Target, a DUF5606 domain-containing protein from Sediminibacterium sp.: MEYNKLISVTGMSGLFEMLSSKNDGAIVKSLEDNTTKFVSSRIHNFSHLESIEVYTIRENVNLADVFKAMDASKEALPSEKDAAAVKSYFQKVYPDMDFERVYASDMKKMVKWYGVLKANNITIELTEAPEEGE

Starting design, a 90-residue minibinder: GRERLARELAPLVEEAVRYRRRKDDGEPLSPAEEARLMRIFSLAKEYKRRIGAEAYAWVVYQVLRRMGGLSYLSRRQWALVRRVERRLRQ

Structure prediction before any mutation:
């Protein structure tokens, strides 16, 4: 399972693997329960995990860079349900993060996603940026 | 013109981001709010066609940057934003 096939979907919890893309949506597999479903692009926005960026006190960084810092860290991963623990964790692991612009809910989401990536043994690797399009 | 359309797009994007955050926080949207969010997605596609992909990506990015949170742009949209940024720095 490739990092570049992972998506989040507005209005749906968890992470999905994009199996195929169509003009009006995508066929996806839930990493939570392995079920396959069609998701309409008329109704949902798909966000490729590899395209998500995180605000820092300098320039944005790709979410993958945050996950790689988490991989390199010796800090214990906190429960995503404990907002204070999650914030403290990122203050140690990624101190340049802009904690005024990155909300507690975003940090919880990153912890949850990281847990899913590790549980599925997914290598965190960015692909080359696509050619410019419309 | 295109500047006016860009100004009209910005509050629509902001409204959509607010709905997404409520859902992420576990707050349900009413059926009317869900329908409004769907209309915003449709309207945003129309604005993109009229102002072009680069201007659209820039507007979305500026709204997201102002509002904070995770920045949910496509890889293509990021490439367009970075191109605009380079021009502004030169």
């Amino acid at each position: 399972m490739e990092y570049n096939k992972l998506i989040s979907v507005t209005g749906m919890s968890g992470l999905f693997e994009m199996l195929s893309s169509k003009n009006d949506g995508a066929i996806v597999k839930s990493l939570e329960d392995n079920t396959t479903k069609f998701v309409s692009s008329r109704i949902h926005n798909f966000s490729h995990l590899e395209s998500i960026e995180v605000y820092t006190i300098r320039e944005n960084v790709n979410l993958a860079d945050v996950f790689k810092a988490m991989d390199a860290s010796k800090e214990a991963l906190p429960s995503e349900k404990d907002a204070a623990a999650v914030k403290s964790y990122f203050q140690k692991v990624y101190p340049d993060m802009d904690f005024e612009r990155v909300y507690a809910s975003d940090m919880k989401k990153m912890v949850k996603w990281y847990g899913v990536l590790k549980a599925n043994n997914i290598t965190i690797e960015l692909t080359e940026a696509p050619e410019e399009g419309e | 013109g295109r500047e006016r359309l860009a100004r009209e797009l910005a509050p629509l994007v902001e409204e959509a981001v607010r709905y997404r955050r409520r859902k992420d926080d576990g707050e349900p949207l009413s059926p009317a709010e869900e329908a409004r969010l769907m209309r915003i997605f449709s309207l945003a596609k129309e604005y993109k066609r009229r102002i072009g992909a680069e201007a659209y990506a820039w507007v979305v990015y500026q709204v997201l940057r102002r509002m904070g949170g995770l920045s949910y742009l496509s890889r293509r949209q990021w490439a367009l934003v970075r191109r605009v940024e380079r021009r502004l720095r030169q």

The site spanned helix, strand and loop residues of the target. The loop between binder helices 3 and 4 ran along target Ser51 to Glu53 and reached Trp113, while helices 1 and 2 faced target Thr10, Ile43 and Lys109. All structures and binding effects described here, however plausible, were computed rather than measured. Each variant was built on and compared with the incumbent, the best design up to that point.

## Variant 1: K23M

K23M replaced a helix 1 lysine that only grazed target Gly11. Following this replacement, the binder was predicted to bind far more tightly. Met23 rested against target Ile43, as did binder Glu34 and Leu37, suggesting that a nonpolar side chain helped both helices close around that isoleucine. This variant became the incumbent.

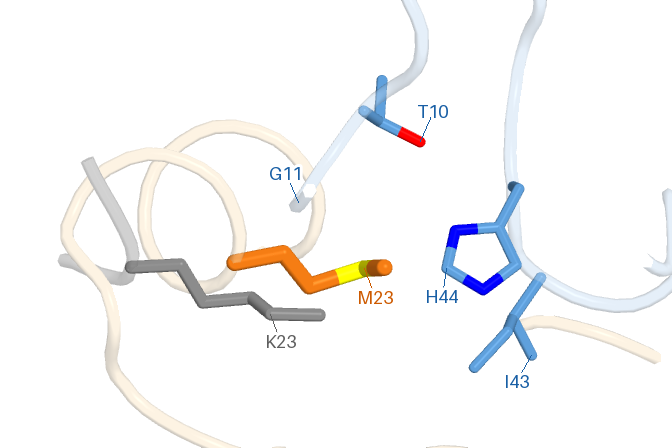
K23M is shown with the old side chain in gray, the new in orange, and target Thr10, Gly11, Ile43 and His44 in blue. Here and below, any dashes link polar atoms that lie close in one sampled model; only those that persist from model to model count as bonds in the text.

## Variant 2: M23S, D24R, F41L, L70M

Binder Met23 and Phe41 had touched target Ile43, Asp24 had paired with target Lys109, and Leu70 had nestled against target Ile52, Asp106 and Trp113. On this prediction, the four replacements together weakened binding, and none was kept. Met70 reached more target residues, but the Ile43 packing came apart and Arg24 could not keep the salt bridge. Those losses may have outweighed the gains, though no replacement was isolated.

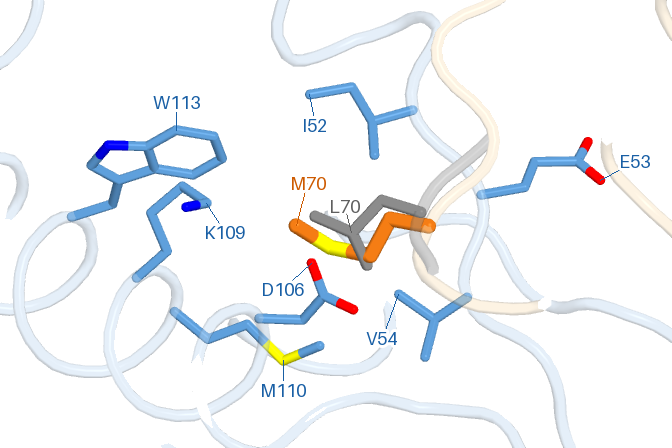
L70M is shown among target Ile52, Val54, Asp106, Met110 and Trp113.

## Variant 3: E34D

E34D shortened a helix 2 glutamate that lay against target Ile43. The computed verdict was a loss, so Glu34 stayed. Asp34 hardly reached the isoleucine. Since the charge was unchanged, side-chain length was probably what mattered.

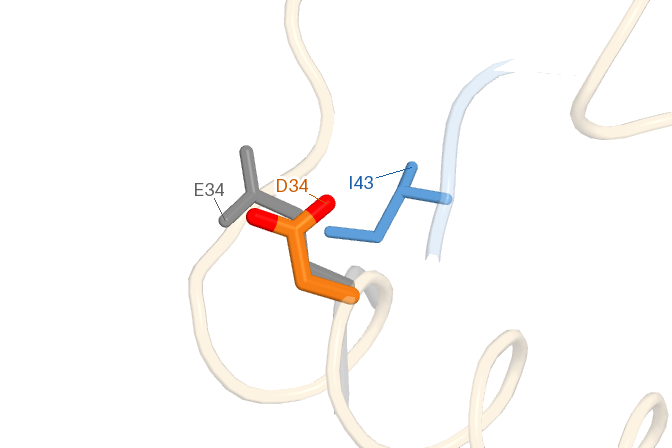
E34D is shown beside target Ile43.

## Variant 4: M38E

M38E put an acid in helix 2, where methionine had contacted target Arg42 and Ile43. The modelled result for binding was a gain over the incumbent, and the replacement was carried forward. Glu38 still lay against Arg42, and both it and binder Glu34 formed salt bridges with that arginine. A polar side chain plausibly suited this charged neighbour better than methionine did.

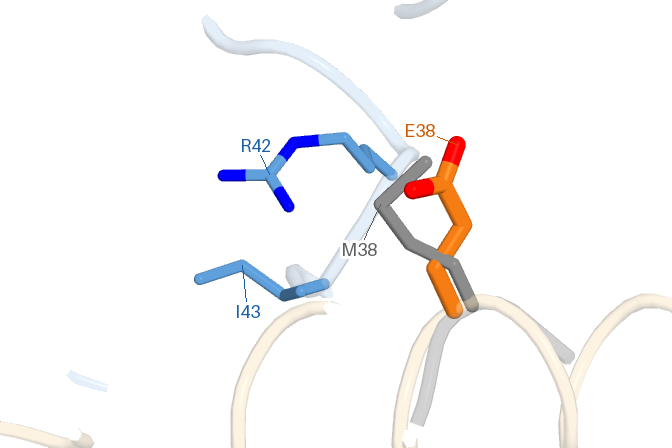
M38E is shown with target Arg42 and Ile43.

## Variant 5: D24Y, F41Q, M67V, Y72Q

Binder Asp24 had bonded to target Gly11 and Lys109, and Tyr72 to the same lysine. Phe41 had covered target Arg42 and Ile43, and the Met67 backbone had bonded to target Tyr103. In the model, this variant looked like a far worse binder and was dropped. Val67 kept its backbone bond, but the polar links to Gly11 and Lys109 vanished, along with the packing at position 41. Any of these losses could have contributed.

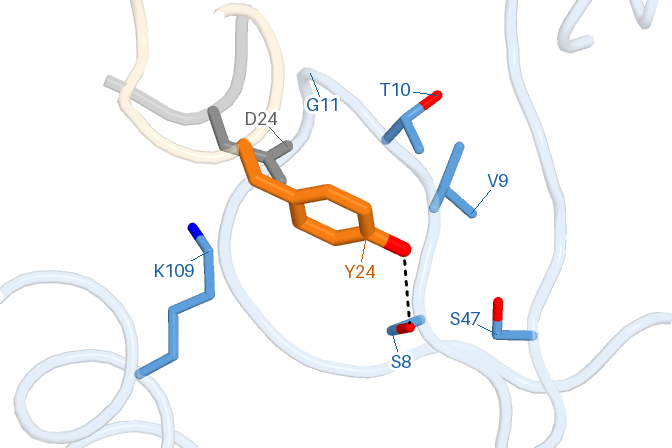
D24Y is shown near target Thr10, Gly11, Ser47 and Lys109.

## Variant 6: F41H

F41H exchanged the helix 2 ring that leaned on target Arg42 and Ile43 for a smaller, more polar one. The binder was expected to hold the target about as tightly as the incumbent, which kept Phe41. His41 still touched Ile43 and hydrogen-bonded to the Arg42 backbone, perhaps an even trade for the packing it gave up.

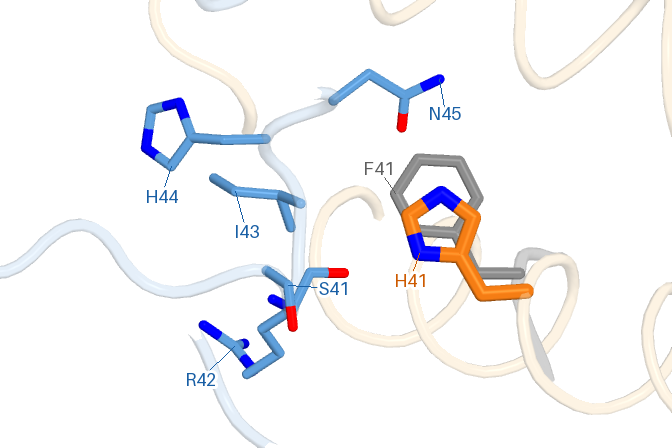
F41H is shown along target Ser41 to Asn45.

## Variant 7: L70F

L70F enlarged the loop residue seated against target Ile52, Asp106 and Trp113. The prediction was for weaker binding, and Leu70 remained. Phe70 additionally touched target Val54, Lys109 and Met110, while binder Ser71 lost its packing against target Glu53. The ring may have been too bulky to fit without disturbing the loop, despite its extra contacts.

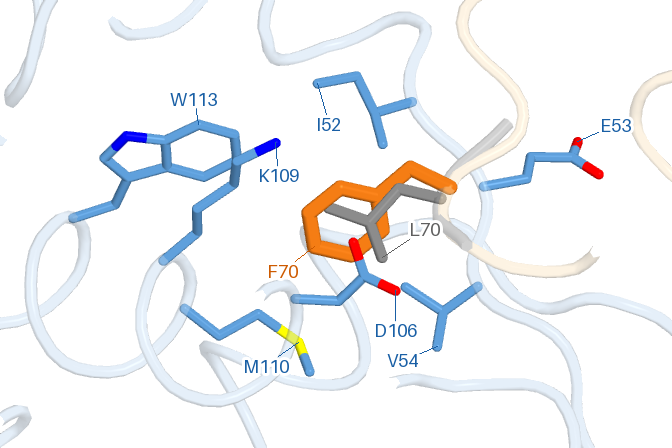
L70F is shown among target Ile52, Val54, Asp106, Lys109, Met110 and Trp113.

## Variant 8: L64F

L64F altered a helix 3 residue whose backbone hydrogen-bonded to target Tyr55. The predicted verdict was neutral, and the replacement was not adopted. Phe64 made the same bond, so the side chain probably mattered little to this contact.

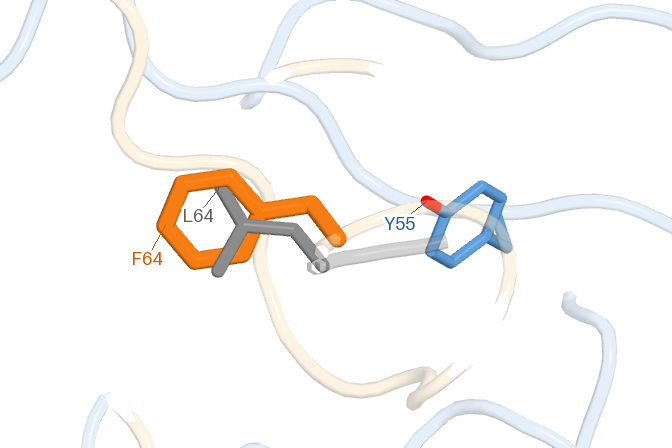
L64F is shown beside target Tyr55.

## Variant 9: L70G

L70G removed the loop side chain that met target Ile52, Asp106 and Trp113. Computed binding showed a large loss relative to the incumbent, which stood. Gly70 merely brushed target Tyr55, and the backbone bond from binder Leu73 to target Ser51 disappeared. Glycine likely left the hydrophobic patch uncovered and loosened the loop.

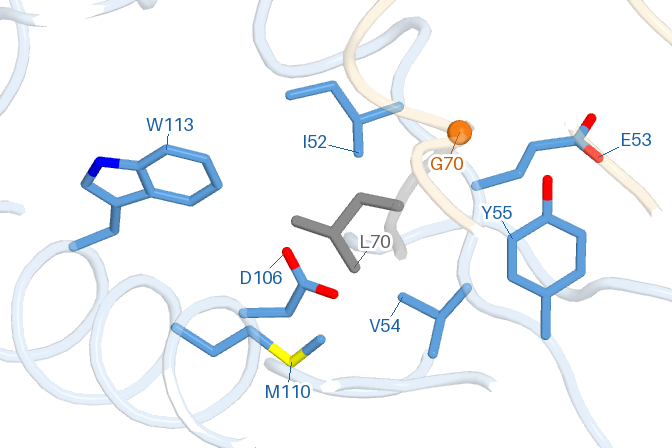
L70G is shown with target Ile52, Tyr55, Asp106 and Trp113.

## Variant 10: M23I, E38K, F41D, R75K

Binder Met23 had touched target Thr10 and Ile43, and Phe41 target Arg42 and Ile43. Glu38 and Arg75 had formed salt bridges with target Arg42 and Glu50, respectively. This variant looked like a worse binder in the prediction and was set aside. Ile23 and Lys75 preserved the main contacts, but Lys38 placed a positive charge beside Arg42, and Asp41 lost the ring's packing. The helix 2 replacements were the likelier causes, although neither was tested alone.

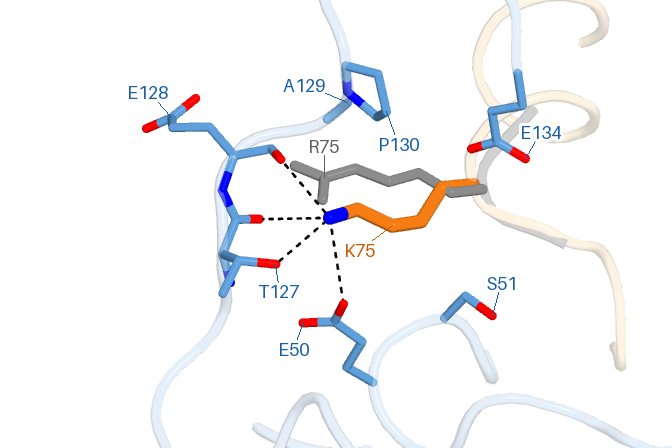
R75K is shown with target Glu50, Thr127, Glu128 and Ala129.

## Variant 11: S42D, L64Q, R65D, S71L

Binder Ser42, in helix 2, had no lasting target contact. Leu64 and Arg65, in helix 3, had made backbone bonds to target Tyr55, with Arg65 close to the similarly charged target Arg101. Loop residue Ser71 had bonded to target Glu53 and Tyr55. Following these replacements, the binder was predicted to bind more tightly, and all four were carried forward.

Asp65 formed a salt bridge with Arg101 and a hydrogen bond with Tyr55. Leu71 kept the backbone pairing with Glu53 and lay against Tyr55, whereas Gln64 and Asp42 made little or no contact. Turning repulsion into attraction and adding nonpolar packing were both plausible benefits, but their shares could not be separated.

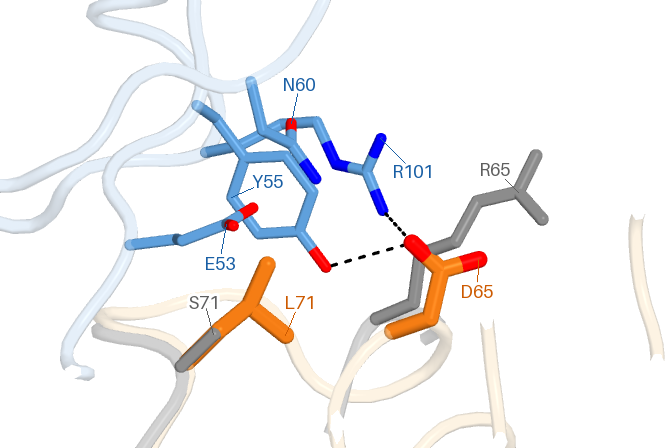
S71L and R65D are shown with target Glu53, Tyr55, Asn60 and Arg101.

## Variant 12: L73K

L73K introduced a charge at a loop position whose backbone bonded to target Ser51. On this prediction, binding became far weaker, so Leu73 was retained. Lys73 lost that bond, and binder Leu70 lost contact with target Val54. Leucine may have supported the loop's shape, though the contacts alone did not explain so large an effect.

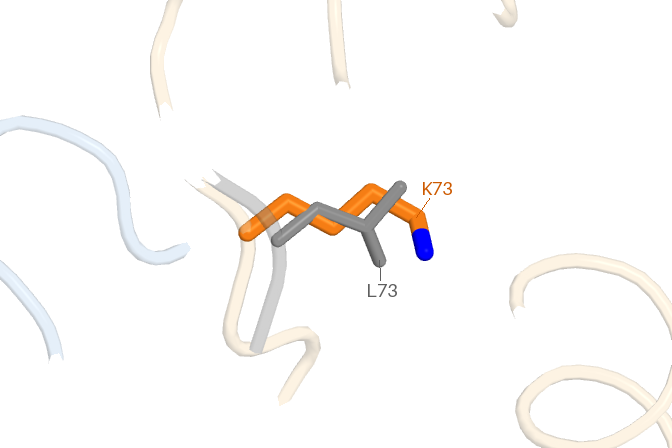
L73K is shown with no target residue near enough to be drawn.

## Variant 13: R82F

R82F replaced a helix 4 arginine that formed a salt bridge with target Glu53. The modelled verdict was neutral, leaving the incumbent in place. Phe82 scarcely met Glu53, which suggested that the bridge had added little, as is common for ion pairs exposed to water.

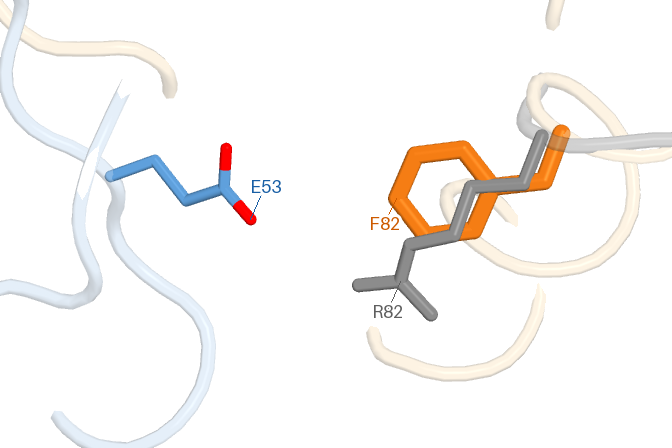
R82F is shown beside target Glu53.

## Variant 14: E38Q

E38Q removed the charge from a helix 2 residue that, in this incumbent, rested on target Arg42 without a salt bridge. The predicted result for binding was rough parity, and Glu38 stayed. Gln38 made the same contact, so a polar side chain of this length seemed sufficient, even without a negative charge.

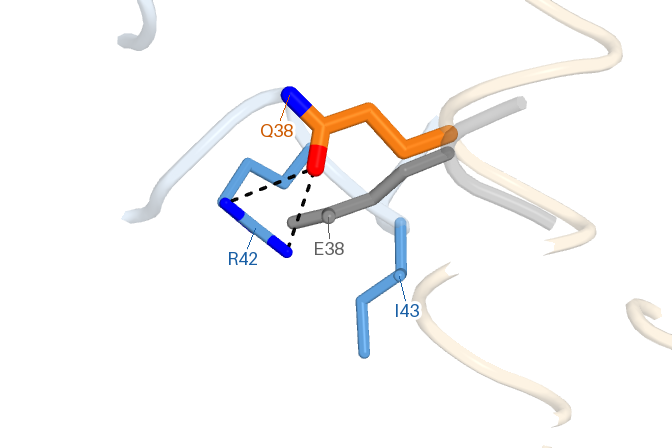
E38Q is shown with target Arg42 and Ile43.

## Variant 15: D24R, D65R, L71F, L73I

Binder Asp24 and Asp65 had paired with target Lys109 and Arg101, respectively. Leu71 had lain against target Glu53 and Tyr55, and the Leu73 backbone had bonded to target Ser51. As modelled, this variant looked like a far worse binder and was discarded. Phe71 kept its backbone pairing, but both original salt bridges and the Ser51 bond were gone. A new bridge from binder Asp25 to Lys109 apparently could not compensate, though no single replacement could be blamed.

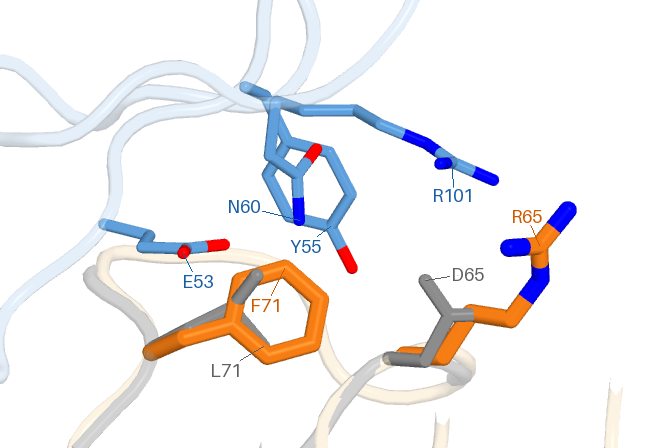
L71F and D65R are shown with target Glu53, Tyr55, Asn60 and Arg101.

## Variant 16: G69I

G69I added a branched side chain to the loop glycine that paired, backbone to backbone, with target Arg101. Following this replacement, the binder was expected to bind far less tightly, and Gly69 was kept. Ile69 contacted target Val54, Met97, Val102 and Asp106, and its backbone paired with target Tyr55 instead. Binder Asp65 and Met67 lost their hydrogen bonds to target Tyr55 and Tyr103, so making room for the side chain probably displaced this stretch of the binder.

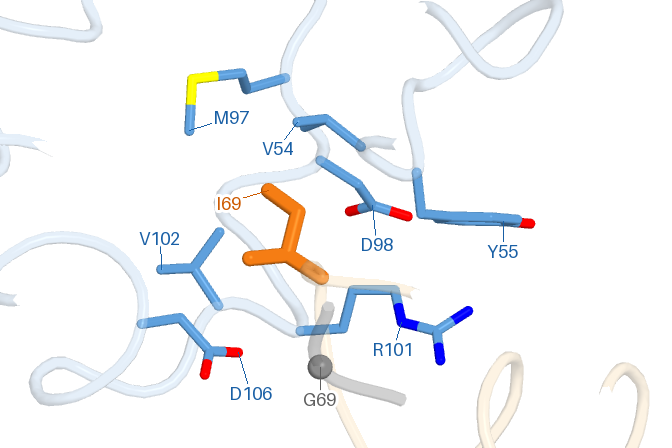
G69I is shown among target Val54, Tyr55, Met97, Arg101, Val102 and Asp106.

## The final incumbent

Variant 11 was the best design overall, carrying K23M, M38E, S42D, L64Q, R65D and S71L. It ranked far above the starting design, and its interface was predicted with confidence.

Final sequence: GRERLARELAPLVEEAVRYRRRMDDGEPLSPAEEARLERIFDLAKEYKRRIGAEAYAWVVYQVQDRMGGLLYLSRRQWALVRRVERRLRQ

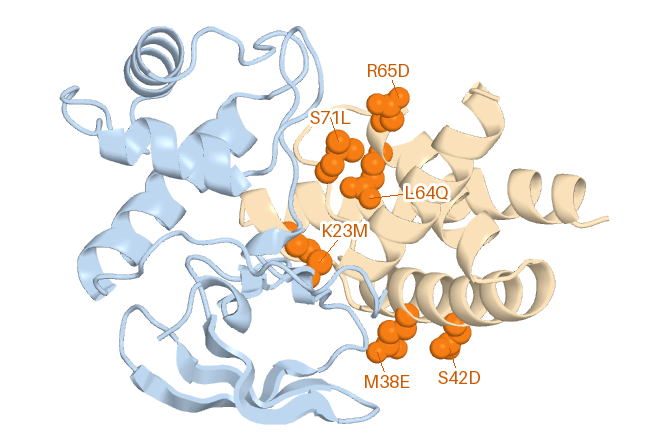
The whole final complex is shown with the target in pale blue, the binder in pale orange, and side chains that differ from the start as orange spheres.

## What the target wanted

The predictions favored a closely fitted binder loop, with glycine at 69, leucine at 70 against target Ile52 and Trp113, and leucine at 73 holding its backbone bond to target Ser51. Around target Ile43, they favored methionine at binder position 23, the reach of glutamate at 34, and a ring, either phenylalanine or histidine, at 41. Glutamate or glutamine at 38 suited target Arg42.

Aspartates at binder positions 24 and 65, facing target Lys109 and Arg101, also belonged to the preferred interface, as did Leu71 and Tyr72, although the evidence for each came only from combined replacements. Positions 64 and 82 tolerated phenylalanine without benefit.

The changes to avoid, on these predictions, were added bulk at 69, an aromatic ring or no side chain at 70, lysine at 73, a shorter acid at 34 and, less certainly, positive charges opposite the target's basic residues. Extra contacts did not improve predicted binding when they came at the expense of the loop's existing fit.